The target is a DUF1697 domain-containing protein from Solimicrobium silvestre.

Target sequence: MKTWIALLRGINVGGRNKLPMKALAAELESLGLSDIKTYIQSGNVVFRGSDTRARNIATSIGAAIHAKFGFEPPVIVISDKDLADAITANPFPESTTEKEGRTLHFFFLDKAPSNIDHDRLESVRRPSERWQVKGTVLYLHTPEGFGDSKLAVQIERIFGVTATARNWRTVCALRDLSVE

Starting minibinder: MIEYSEDMTPEEKEKYDQAEAKQEEVLLYFAKHYKKLSKEQKKEVKKAQLELDDGEDIDEYLKMIEKFEKEDQ

Nothing here is measured in a lab: every structure and outcome is a computer prediction.

Problem: Quick sanity check on Tyr16Leu in the starting binder, our reference: predicted gain, loss, or wash?

Solution: A large loss. Tyr16, in the binder's first helix, rests against target Met21 and Lys22 and hydrogen-bonds to their backbone. Leucine is shorter and has no hydroxyl, which probably costs both roles. The mutant cannot be placed reliably on the target.

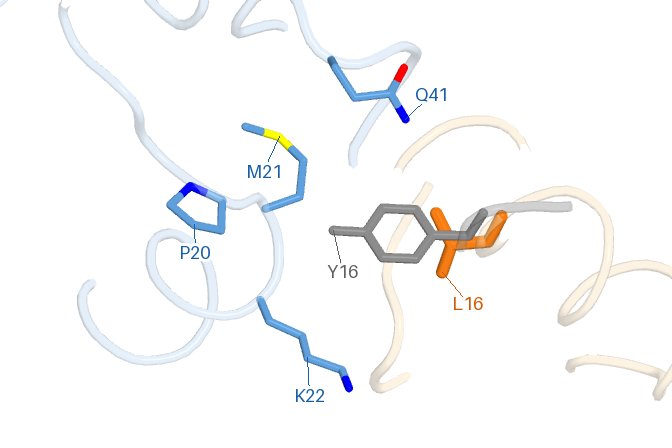
Tyr16Leu beside target Pro20, Met21, Lys22 and Gln41, with the old side chain gray, the new one orange and target residues blue. The close-ups each come from a single predicted structure, whose polar contacts are dashed; the text goes by what most predictions agree on, which may be fewer bonds.

Problem: Can you tell me whether Ile2Leu damages the predicted interface?

Solution: Yes, binding is expected to suffer. Binder Ile2 lies in a strand that pairs, backbone to backbone, with target Ile40. The mutant's placement is uncertain. Leucine lacks isoleucine's branch next to the backbone and may support the strand less well.

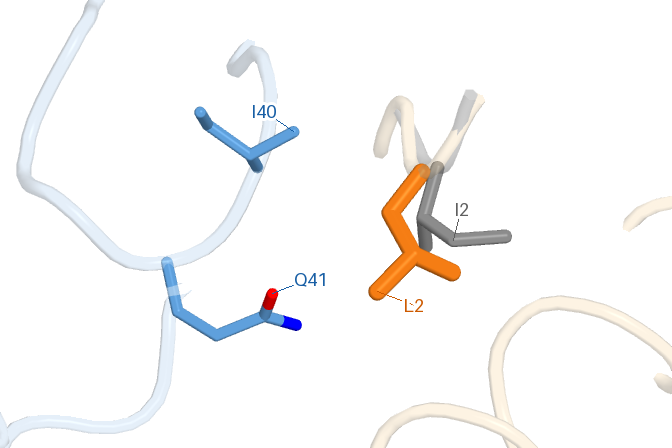
Ile2Leu near target Ile40 and Gln41.

Problem: Please let me know whether Gln23Asp tends to improve or spoil modelled binding.

Solution: It spoils it badly. Gln23, in the first helix, touches target Asn12 and Gln41 and hydrogen-bonds to the Asn12 backbone. Aspartate is shorter, charged and unable to donate a hydrogen bond, so it probably cannot stand in. No dependable binding arrangement emerges.

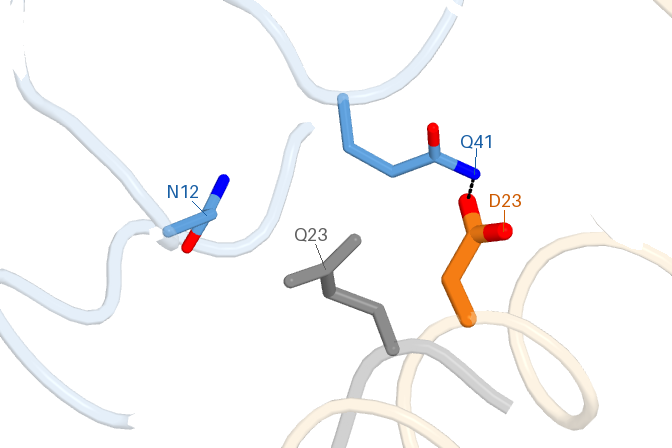
Gln23Asp near target Asn12 and Gln41.

Problem: A quick check on Ile2Val: computed gain, loss, or wash?

Solution: A gain, and this mutant becomes the reference. Val2 keeps the backbone bond to target Ile40, so the contacts do not explain the improvement. Valine shares isoleucine's strand-friendly branching, which leucine lacks, and its smaller size may fit more easily.

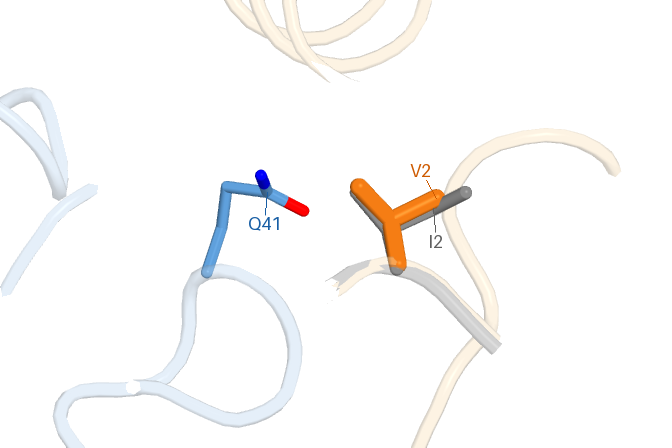
Ile2Val near target Gln41.

Problem: Would you expect Met1Phe to damage the interface?

Solution: Yes, predicted binding suffers greatly. In the reference, the binder's terminal Met1 lies against target Tyr39 and Arg169. The mutant docks differently, with Phe1 against target Arg166. A rigid ring may not fit where flexible methionine does.

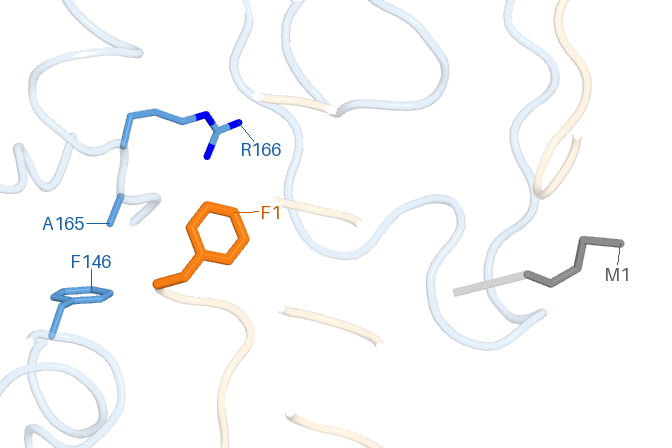
Met1Phe near target Phe146, Ala165 and Arg166, with the old binder laid onto the new pose.

Problem: Could you let me know whether Met1Lys improves or spoils predicted binding?

Solution: It spoils it severely. The mutant finds no convincing position on the target. Lysine is flexible, but it would bring a positive charge near target Arg169. Together with phenylalanine, this suggests the site prefers a chain both pliable and uncharged.

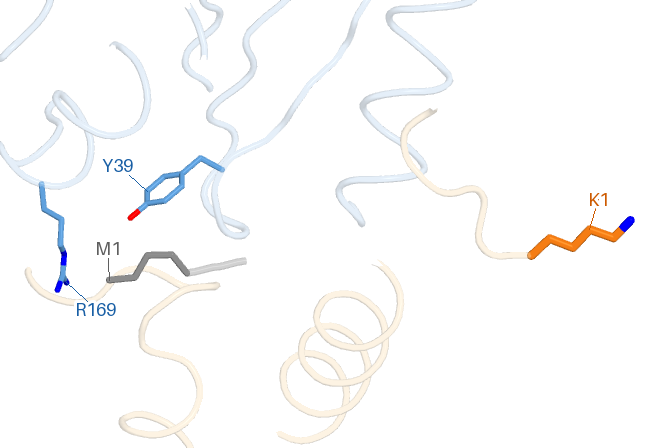
Met1Lys near target Tyr39 and Arg169, with the mutant laid onto the earlier design's pose.

Problem: Quick sanity check on Asp54Ala: modelled gain, loss, or wash?

Solution: A large gain, giving a new reference. Asp54, in the second helix, only leans on target Asn167. Ala54 hydrogen-bonds to Asn167 through its backbone and touches target Phe146. Binder Glu51 also reaches Phe146, and binder Asp53 gains contact with target Arg9 and a bond to the Gly10 backbone, although binder Leu50 leaves target Val153. A small, uncharged side chain probably lets the helix end settle closer.

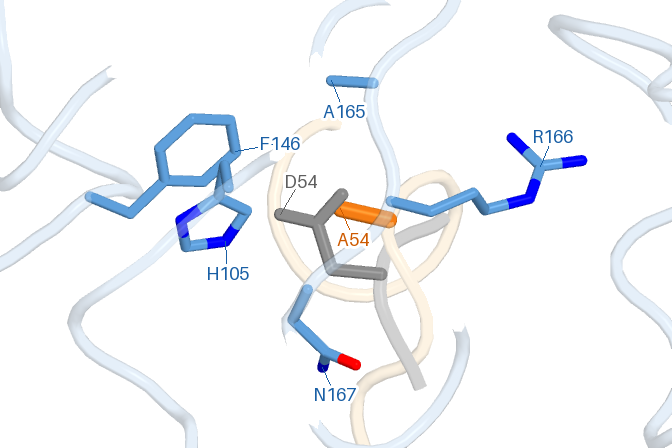
Asp54Ala among target His105, Phe146, Ala165, Arg166 and Asn167.

Problem: Can you tell me whether Glu51Arg harms the computed interface?

Solution: Yes, binding likely suffers, so the reference stands. Glu51, in the second helix, lies against target Phe146 and Gly147 and hydrogen-bonds to the Gly147 backbone. Arg51 merely touches Gly147. Binder Lys47 and Leu50 lose contacts with this loop, and binder Glu56 loses its salt bridge to target Arg102. The longer, oppositely charged side chain seems to unsettle the whole patch.

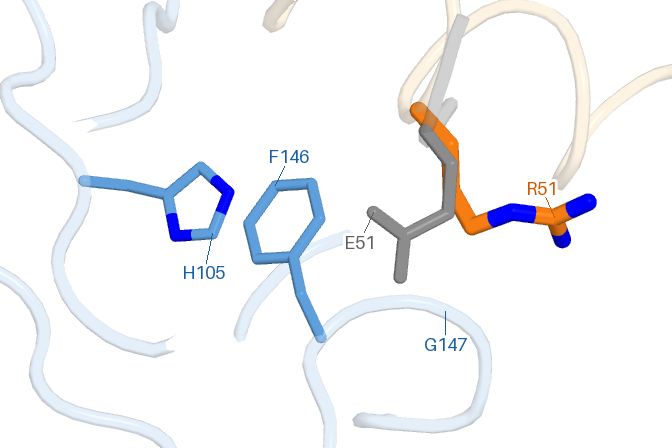
Glu51Arg near target His105, Phe146 and Gly147.

Problem: I would like to know whether Glu6Trp improves or spoils predicted binding.

Solution: It spoils it by a wide margin. Glu6, in a binder loop, sits near the like-charged target Glu29. Trp6 removes that pairing and contacts target Lys22 and Ala25, but binder Tyr4 loses target Met21 and Ala25, and binder Val2 loses its backbone bond to target Ile40. The bulky double ring apparently dislodges the neighbouring strand.

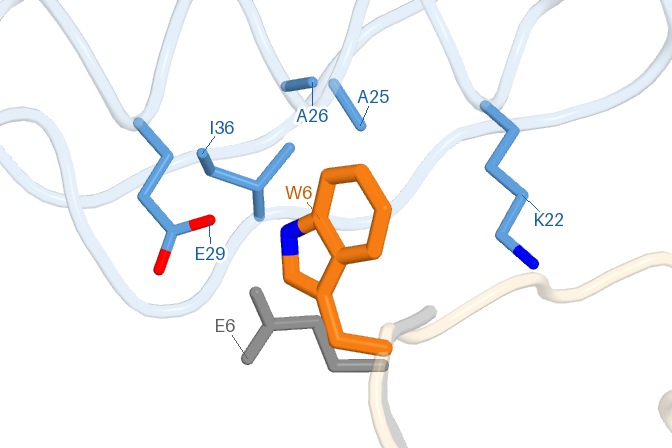
Glu6Trp near target Lys22, Ala25, Ala26, Glu29 and Ile36.

Problem: A quick check on Glu3Met: predicted gain, loss, or wash?

Solution: A gain, and the mutation is carried forward. Glu3, in the binder's strand, only grazes target Thr38, Tyr39 and Leu177. Met3 lies against target Lys37, and binder Val2 now nestles against target Ile40. Methionine may suit the hydrocarbon stem of lysine and tighten the strand pairing. That seems to outweigh lost contacts of binder Tyr4 and Tyr16 with target Met21, and of binder Asp53 with target Arg9.

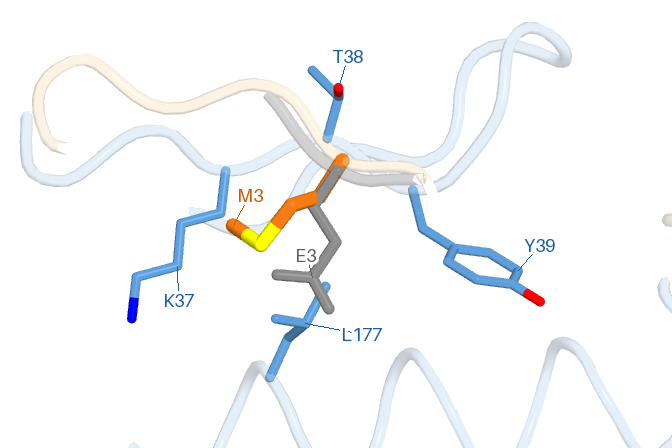
Glu3Met near target Lys37, Thr38, Tyr39 and Leu177.

Problem: Would you expect Leu50Arg to damage the interface?

Solution: No, predicted binding holds about level, and the reference stays. Leu50, in the second helix, covers target Phe146 and Gly147. Arg50 instead hydrogen-bonds to the Gly147 backbone and touches target Val153. Binder Asp53 and Gly55 gain contacts while binder Ala54 leaves target Arg166, and the exchanges appear to cancel.

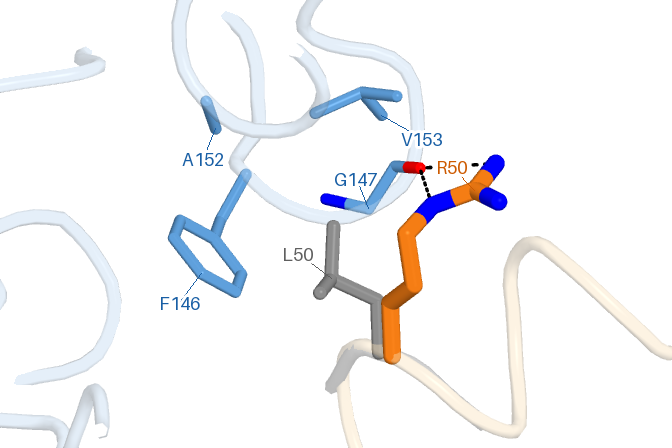
Leu50Arg near target Phe146, Gly147, Ala152 and Val153.

Problem: Please let me know whether Leu27Asn tends to improve or spoil modelled binding.

Solution: It seems to do neither, so it is not kept. Leu27, in the first helix, meets target Asn12, Gly15 and Lys18, whereas Asn27 reaches only Gly15. Hydrophobic contact with this polar, glycine-rich loop may be worth little.

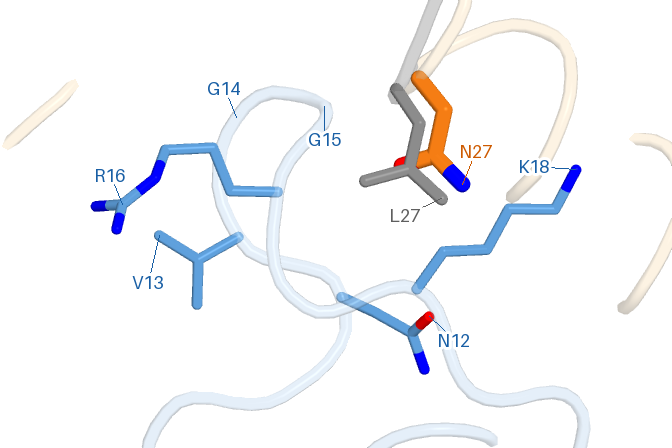
Leu27Asn beside target Asn12, Val13, Gly14, Gly15, Arg16 and Lys18.

Problem: Quick sanity check on Leu52Ile: computed gain, loss, or wash?

Solution: A wash, leaving the reference unchanged. Both residues hydrogen-bond from the second helix to target Ser42 through their backbone, which probably explains why side-chain branching matters little here.

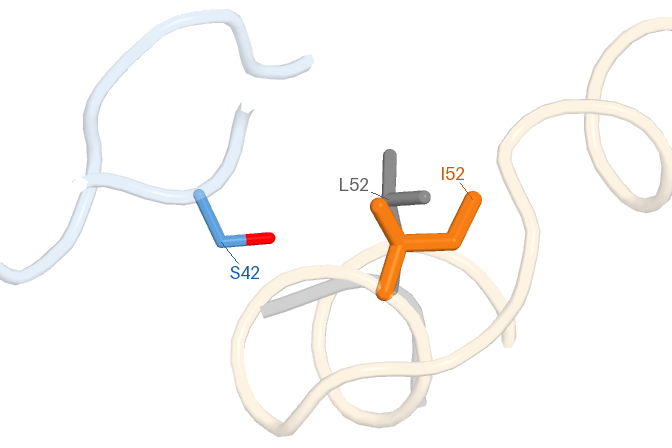
Leu52Ile near target Ser42.

Problem: Can you tell me whether Glu6Tyr damages the predicted interface?

Solution: No, binding likely holds, though without a gain to carry forward. Tyr6 replaces the like-charge pairing with a hydrogen bond and close contact to target Glu29. Unlike tryptophan, it leaves the strand's contacts intact. Neither mutant benefits from removing the charge, suggesting that the repulsion costs little.

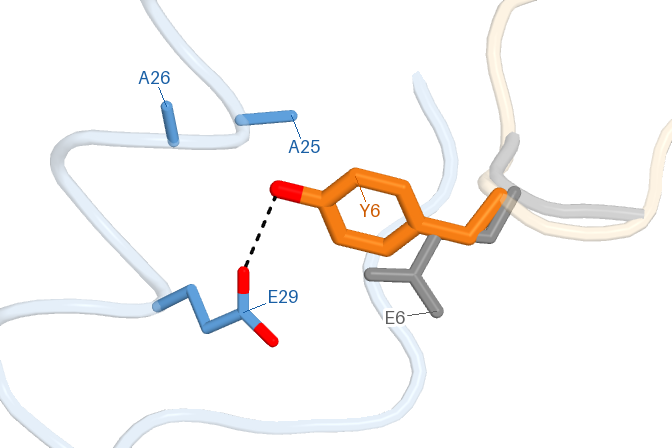
Glu6Tyr near target Ala25, Ala26 and Glu29.

Problem: Could you let me know whether Met64Leu improves or spoils predicted binding?

Solution: Neither, it seems, and the reference stays. Position 64, in the third helix, has no consistent contact with the target as either residue. Binder Gln23 loses its bond to the backbone of target Asn12 without evident cost, so that bond alone may not explain the damage from Gln23Asp.

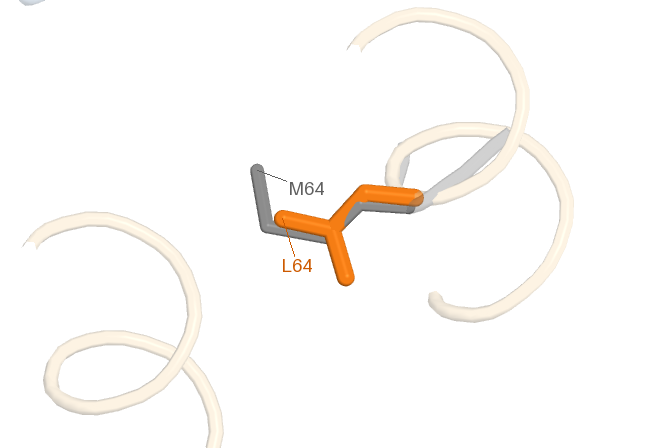
Met64Leu, with no target residue close enough to draw.

The best design overall is Ile2Val/Glu3Met/Asp54Ala. It is predicted to bind far better than the start, with a confidently modelled interface.

Final sequence: MVMYSEDMTPEEKEKYDQAEAKQEEVLLYFAKHYKKLSKEQKKEVKKAQLELDAGEDIDEYLKMIEKFEKEDQ

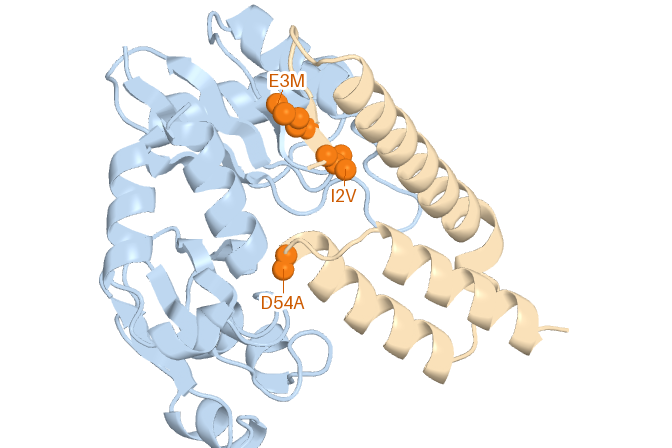
The final complex, with the target pale blue, the binder pale orange and side chains that differ from the start as orange spheres.

The predictions favor a binder whose strand pairs with target Thr38 and Ile40. That strand does best with flexible, uncharged methionine at positions 1 and 3 and small, branched valine at 2. In the first helix, they favor keeping Tyr16 against target Met21 and Lys22, and Gln23 against target Asn12 and Gln41. In the second, they favor Glu51 at the target's Phe146–Gly147 loop and little Ala54, whose backbone bonds to target Asn167.

Binder positions 27, 50, 52 and 64 tolerate the substitutions tried, and position 6 accepts tyrosine. The predictions argue against phenylalanine or lysine at 1, leucine at 2 or 16, tryptophan at 6, aspartate at 23 or 54, and arginine at 51. A new side-chain contact appears to be a poor bargain when it disrupts the strand pairing.